Researcher: Which surface of the target does this binder cover?

Modeller: A mostly helical face of an antibiotic biosynthesis monooxygenase from the FCB group, where a nonpolar patch lies among amide and acidic side chains. The 67-residue minibinder lays two helices across it.

Researcher: The target sequence is: MDQSVYWNLELHIKPEKKDTLQSLIDDMSASTKENEAGTLNYEWQVNEDMTECHIFERYTDSDALMVHLGNFQANFAERFFGILDIKRWQVYGNPNDQVKETLGSMGAQFLGRAGGFSR

The starting binder is: DDDDDDEHSAEFYIKQLKRMAKSFKRMMKKMIKAGAPPSERQKYAKVFLILYKFTYRKLLEHLKKHQ

A model of the two together, with the target as the first chain:
Amino acid sequence: MDQSVYWNLELHIKPEKKDTLQSLIDDMSASTKENEAGTLNYEWQVNEDMTECHIFERYTDSDALMVHLGNFQANFAERFFGILDIKRWQVYGNPNDQVKETLGSMGAQFLGRAGGFSR
Amino acid sequence: DDDDDDEHSAEFYIKQLKRMAKSFKRMMKKMIKAGAPPSERQKYAKVFLILYKFTYRKLLEHLKKHQ
Repeated sequence: MDQSVYWNLELHIKPEKKDTLQSLIDDMSASTKENEAGTLNYEWQVNEDMTECHIFERYTDSDALMVHLGNFQANFAERFFGILDIKRWQVYGNPNDQVKETLGSMGAQFLGRAGGFSR
Repeated sequence: DDDDDDEHSAEFYIKQLKRMAKSFKRMMKKMIKAGAPPSERQKYAKVFLILYKFTYRKLLEHLKKHQ
């Protein structure tokens, strides 16, 4: 059974902070890569004029996601929300009840699988 | 050491719990200064407590595994 939890987080970049975004990306990516084997994808994308930022995130399971949230809250949340605003957050996969409660309190929406496949 | 992929030391978890508490205190002060309503502050506190308890449980599991 696939237990992964994943999403494409859509963010606005605060115009006055856009020159600080790359260092945040670098720091968060390095920390995640070093400390979180359960974070399978962590891929930052920005548009040409640096007004929008997307992050594709895929976690092995709900426990892996909870580890990431703890690391984020401890080390990066203040910097992150100083630079970025959440535009849309729609969670896919198989989140457990603890993840649903946590992310739901943070404003995430949850969509269930309706069909299709992955290889 | 019977280390799985993401196994960390007890010192790592203790340090993380301290960082989480410090970050929570700073963010709560900012929310109060910005006039965030009590309901919004309570949501953040709820999320923090869930994450803190989860991390504390990982520390306890680590200590039990290495006893």

Modeller: These structures and outcomes are computed, not measured, so real binding may differ. Each step mutates the template, meaning the best binder so far.

Researcher: Compared with the template, does F12L+R19H+M27L+K30E improve binding?

Modeller: No, predicted binding declines sharply. In the binder's first helix, H19 loses arginine's hydrogen bond to target N75, L27 loses methionine's contact with target E78, and E30 replaces a salt bridge to E78 with a like charge.

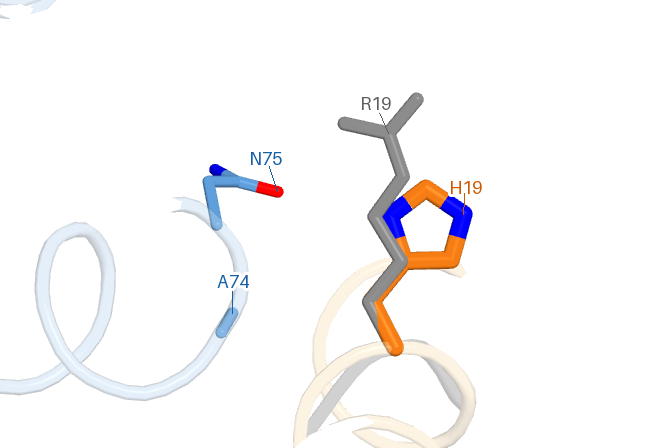
R19H beside target A74 and N75, with the old side chain gray, the new one orange and target residues blue. Only one of the repeated predictions is pictured each time, with dashes for its possible hydrogen bonds; the description keeps to bonds found in a majority of the models.

Researcher: Is D5E+Q16H+K30E+F48E likely to make the binder stickier?

Modeller: No, likely far less sticky, with no reliable placement on the target. Binder Q16 ordinarily hydrogen-bonds to target N71, and F48 rests against target Q73, where a charge may be unwelcome.

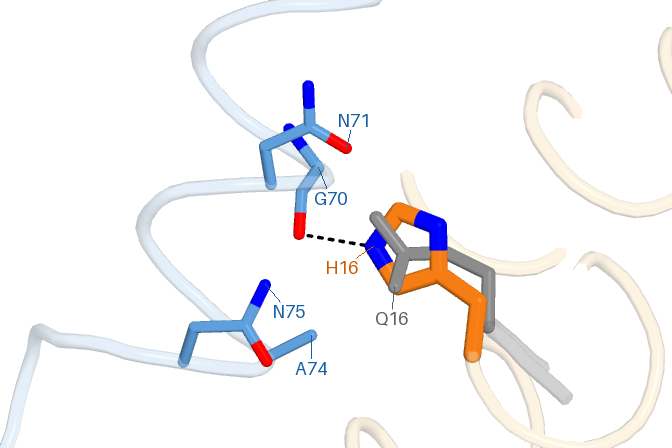
Q16H near target G70, N71, A74 and N75.

Researcher: Quick check on R19H+F48N+I50N+F54H: gain, loss, or wash?

Modeller: A large predicted loss. Three nonpolar residues in the binder's second helix turn polar, hydrogen-bonding to target Q73, T102 and D63. Those bonds probably cannot repay the lost hydrophobic burial.

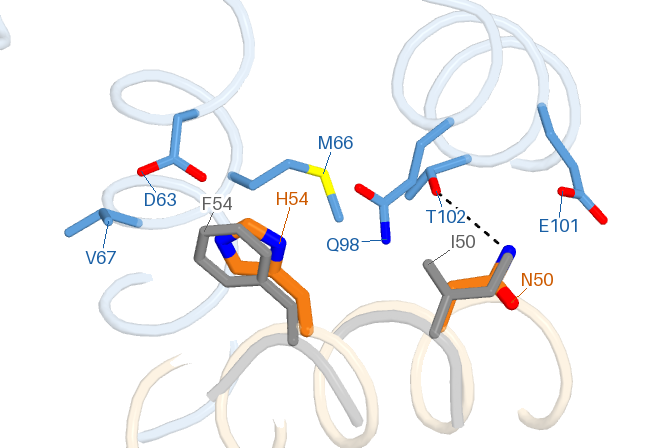
F54H and I50N among target D63, M66, V67, E101 and T102.

Researcher: Should I worry about R19H+F48L?

Modeller: Yes, binding is predicted to worsen greatly. H19 still bonds to target N75 and L48 still meets target Q73, so their contacts hardly explain it. Elsewhere, binder M20 loses its backbone hydrogen bond to Q73.

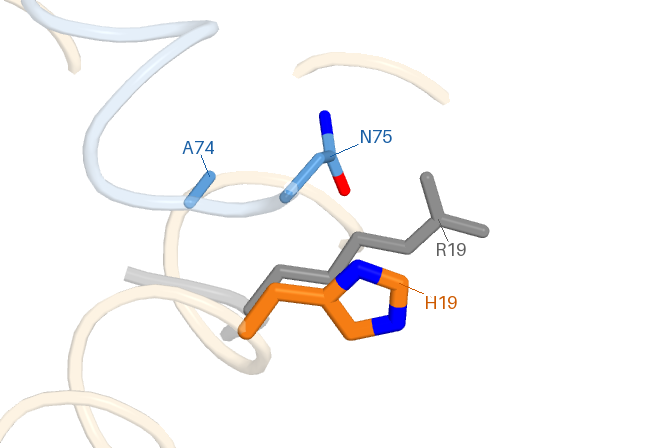
R19H next to target A74 and N75.

Researcher: How's binding affected by M27Q+F54Y?

Modeller: Very negatively in the prediction, which finds no convincing complex. Binder M27 normally lies against target E78, and F54 covers target D63, M66 and V67. Added polarity may disturb either fit.

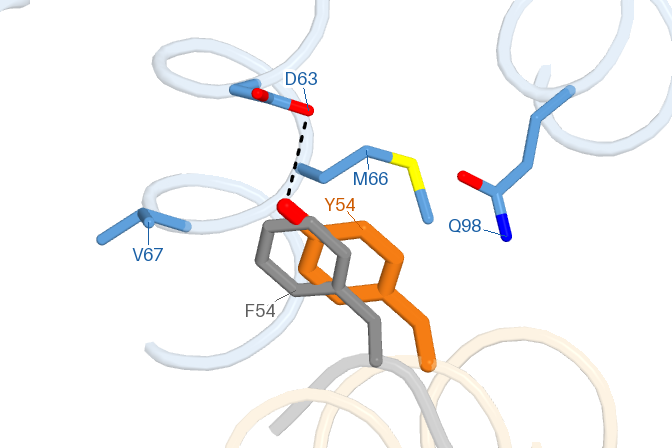
F54Y with target D63, M66, V67 and Q98.

Researcher: Briefly: R26M+Y44L+V47I+L51T and binding?

Modeller: Expected to impair it severely, leaving the docking uncertain. M26 cannot form arginine's salt bridge with target E78, and threonine is probably too small and polar to replace L51 against target M66, L69 and Q73.

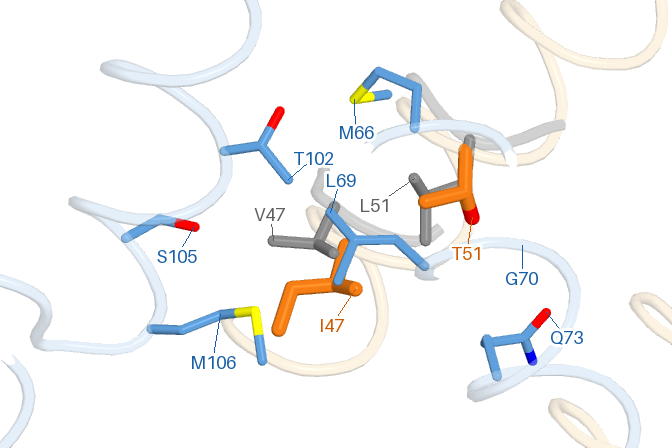
L51T and V47I near target M66, L69, Q73 and M106.

Researcher: Does M20P+F48Y bind better than the template?

Modeller: No, predicted binding falls steeply, without a dependable arrangement. Both original residues contact target Q73. Proline lacks a backbone amide hydrogen and may distort the binder's first helix there.

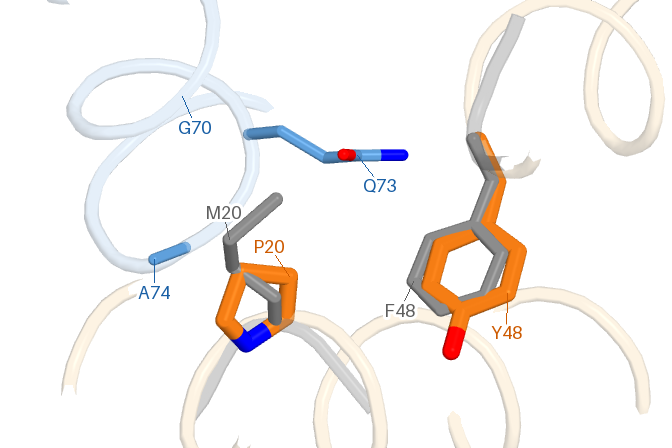
M20P and F48Y beside target G70, Q73 and A74.

Researcher: Is H8Y+F54V likely to be stickier?

Modeller: No, likely much less sticky, and its position is unresolved. The binder's loop residue H8 normally hydrogen-bonds to the backbone of target N35, while valine probably cannot span the patch under F54.

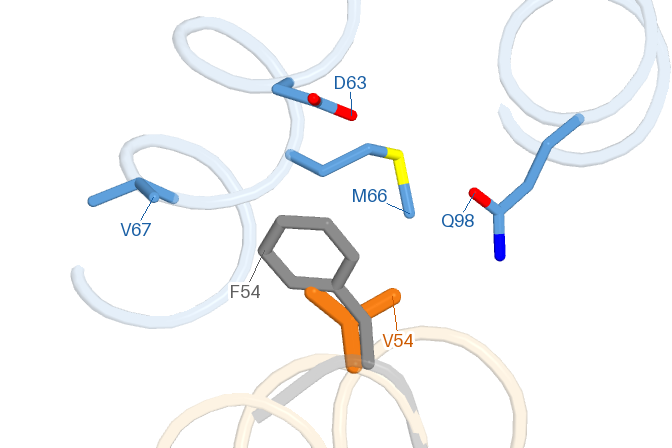
F54V near target D63, M66, V67 and Q98.

Researcher: D6A+K30E: gain, loss, or wash?

Modeller: A predicted wash, so the template stays. Binder position 6 has no steady contact either way. E30 trades a salt bridge for a like charge near target E78, suggesting that bridge is dispensable and other mutations drive the earlier losses involving K30E.

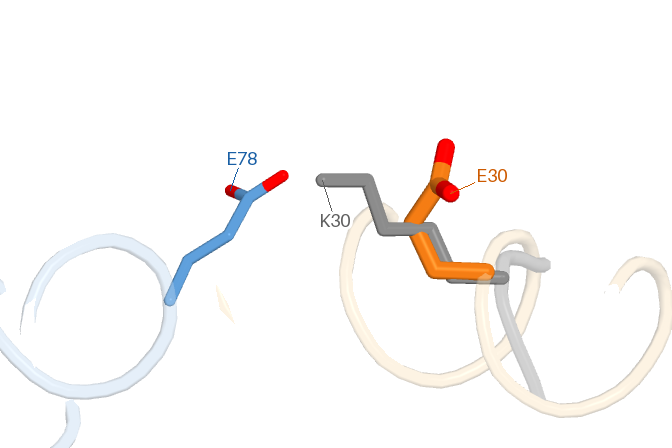
K30E beside target E78.

Researcher: Is D6L+R19T+I50Y+F54H cause for concern?

Modeller: Yes, binding is predicted to be far worse. T19 drops the hydrogen bond to target N75. Y50 and H54 bond to target E101 and D63 respectively, but H54 loses target V67. Again, polar contacts seem poor substitutes for nonpolar packing.

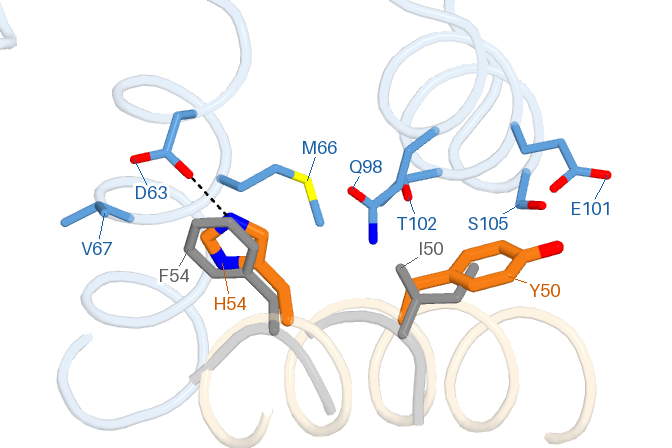
F54H and I50Y among target D63, M66, V67, E101 and T102.

Researcher: How's binding affected by E7D+Q16Y+P38K+R57K?

Modeller: Very negatively, as modelled. Y16 keeps hydrogen bonding to target N71 and adds packing against G70, N71 and A74, while the other new residues make no lasting contact. These contacts leave the decline unexplained.

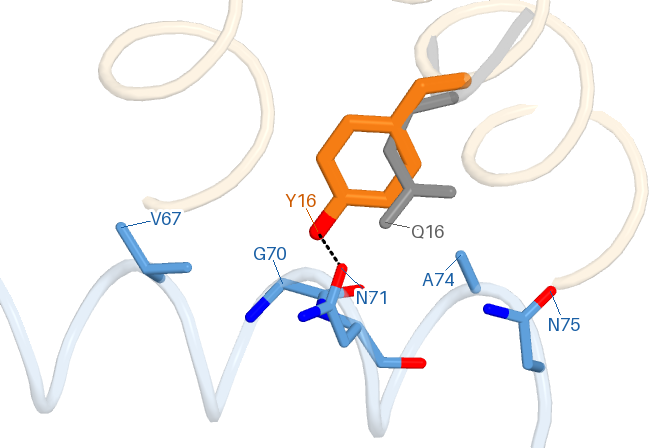
Q16Y beside target G70, N71 and A74.

Researcher: In short, D6L+Q16F+F24I+F48L and binding?

Modeller: Predicted to impair it badly, with no trustworthy bound structure. F16 cannot make glutamine's hydrogen bond to target N71, and the binder loses two aromatic rings near target Q73. Either could matter.

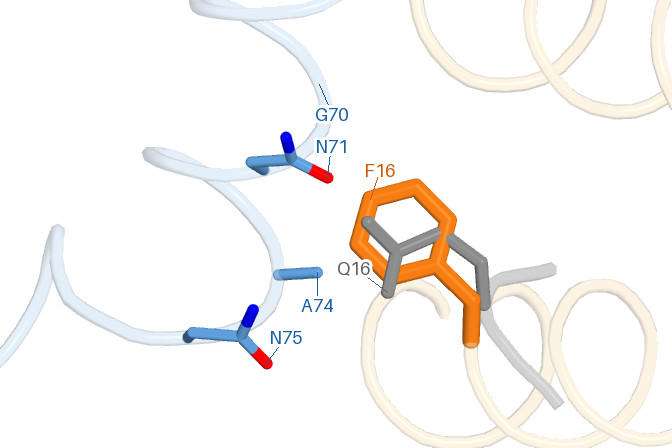
Q16F near target G70, N71, A74 and N75.

Researcher: Against the template, does M20E+F24W+I50P+L51M improve binding?

Modeller: No, computed binding drops heavily, and the placement is doubtful. Proline may bend the binder's second helix where I50 meets target Q98 and E101, though its effect is not isolated.

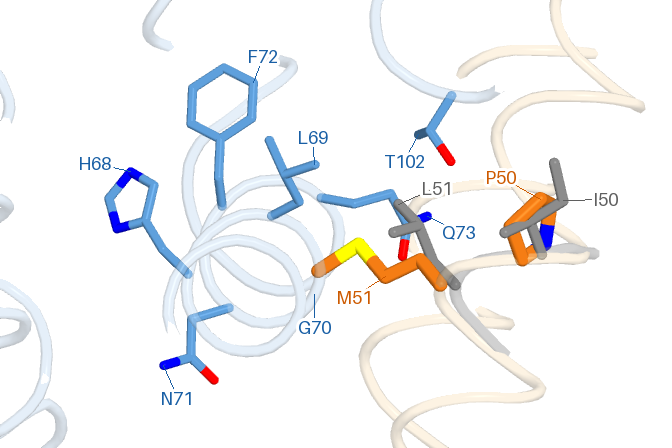
L51M and I50P, overlaid on the template's pose, near target L69, Q73 and T102.

Researcher: Is F12Y+M20Q likely to make it stickier?

Modeller: Yes, likely stickier, and this becomes the template. F12 only grazes target N35, whereas Y12, with its added hydroxyl, hydrogen-bonds to target N71. Q20 keeps methionine's contacts and adds hydrogen bonding and packing with target Q73. Both plausibly suit this amide-rich stretch, although binder F48 loses its Q73 contact.

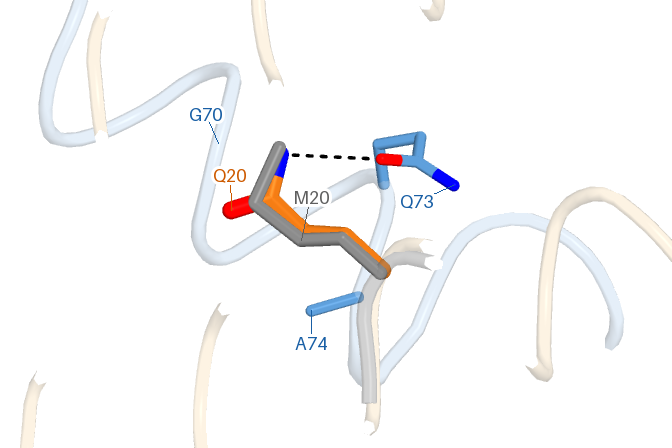
M20Q beside target G70, Q73 and A74.

Researcher: Quick check on D5I+D6N+Q16L+A34E: gain, loss, or wash?

Modeller: A predicted gain, so all four carry forward. Two largely unengaged loop aspartates give way to I5, against target A37 and G38, and N6, which bonds to their backbone and touches target E36 and V67. This anchoring may outweigh L16's lost hydrogen bond to target N71. Binder E34 makes no steady contact.

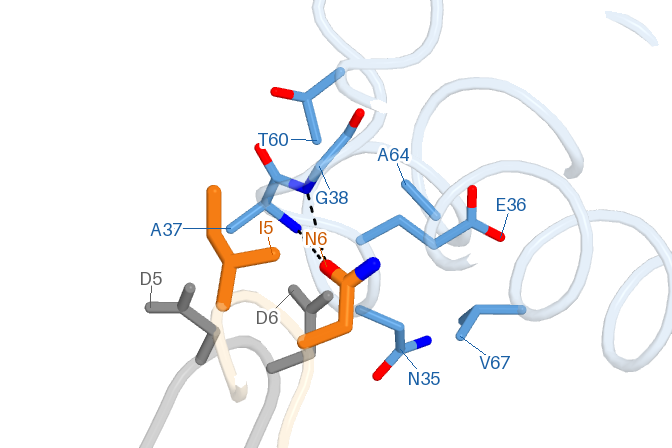
D6N and D5I near target E36, A37, G38 and V67.

Researcher: Should I worry about D2S+K58R?

Modeller: No, predicted binding is about the same, and neither is kept. Binder position 2 stays unengaged, while R58 exchanges lysine's salt bridge with target D63 for contact with V67, perhaps an even trade.

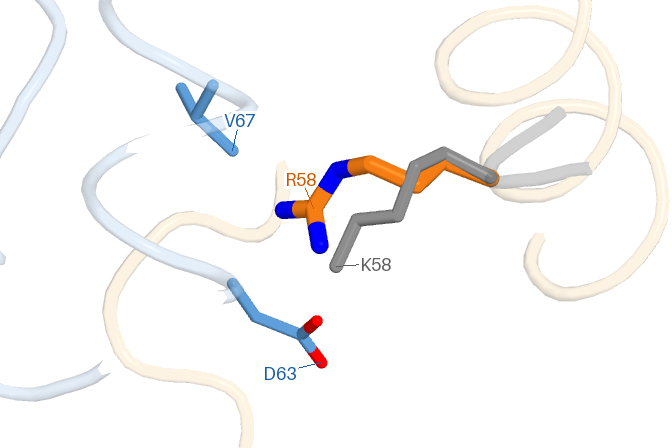
K58R beside target D63 and V67.

Researcher: How's binding affected by Y12D+L16P?

Modeller: Negatively, by a wide predicted margin. D12 loses tyrosine's contacts with target N35 and N71, and P16 may disrupt the first helix. The binder's loop also loosens its hold on target A37 and G38.

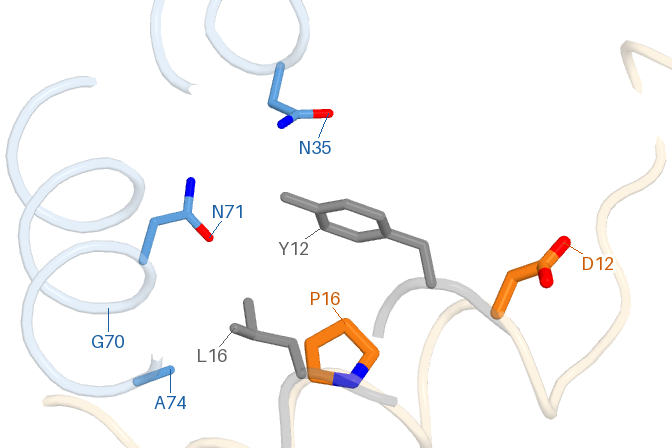
Y12D and L16P near target N35, G70, N71 and A74.

Researcher: Briefly: I5R+N6L+L16F+Q20E and binding?

Modeller: Expected to impair it greatly. R5 leaves target A37 and G38, L6 loses the bonds to their backbone, and E20 retains only its backbone bond to target Q73. F16 gains packing, but binder H8 and Y12 lose their hydrogen bonds.

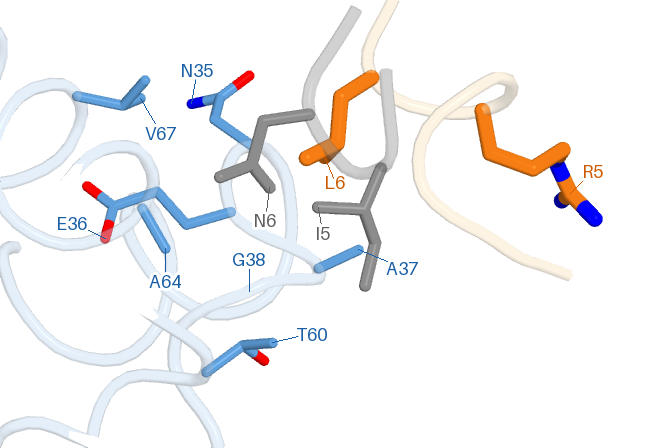
N6L and I5R near target E36, A37, G38 and V67.

Researcher: Does F24Y+K30I+K43A+E61R improve on the template?

Modeller: No, predicted binding is on a par, so the template stands. I30 rests against target E78, which K30 only brushes in this template. The other positions have little target contact before or after, which may explain the tolerance.

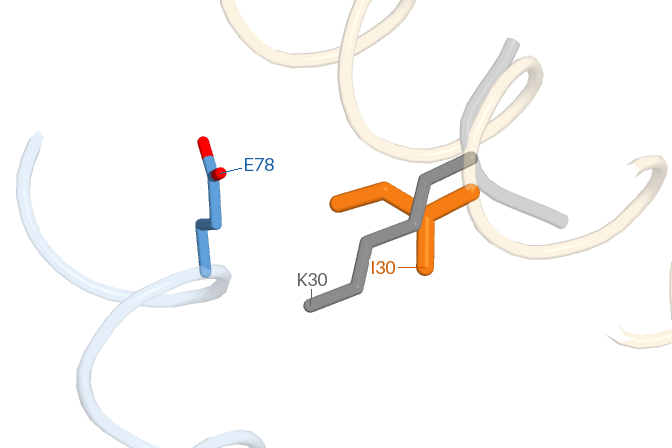
K30I beside target E78.

Researcher: Which design comes out best overall?

Modeller: The one carrying D5I+D6N+F12Y+Q16L+M20Q+A34E, with a confidently modelled interface and far better predicted binding than the start. Its sequence is: DDDDINEHSAEYYIKLLKRQAKSFKRMMKKMIKEGAPPSERQKYAKVFLILYKFTYRKLLEHLKKHQ

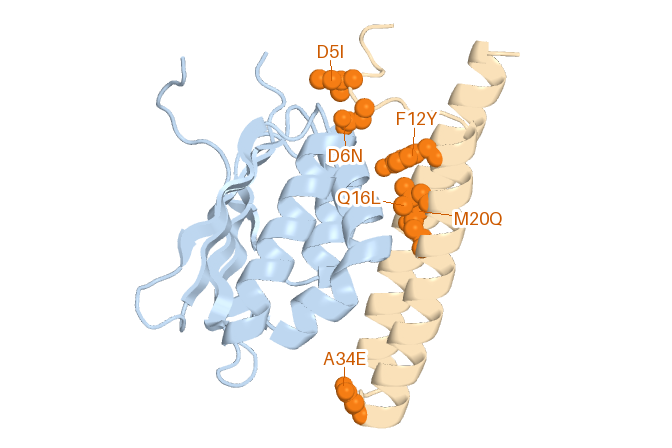
The final complex, with the target pale blue, the binder pale orange and side chains that differ from the start as orange spheres.

Researcher: What does this target want from a binder?

Modeller: The predictions favor a loop with nonpolar I5 and hydrogen-bonding N6 and H8 against target residues 35 to 38. On the first helix, they favor hydrogen-bonding side chains: Y12 for target N71, R19 for target N75, and Q20 and S23 for target Q73. Positive R26 and nonpolar M27 meet target E78.

On the second helix, they favor hydrophobic V47, F48, I50, L51 and F54 over target M66, V67, L69, Q73, E101 and M106, flanked by salt bridges from K46 to target E101 and K58 to target D63.

They disfavor helical prolines, polar replacements on that hydrophobic face, and aromatic rings at binder position 16. Because the mutations come in groups, each of these preferences is an inference.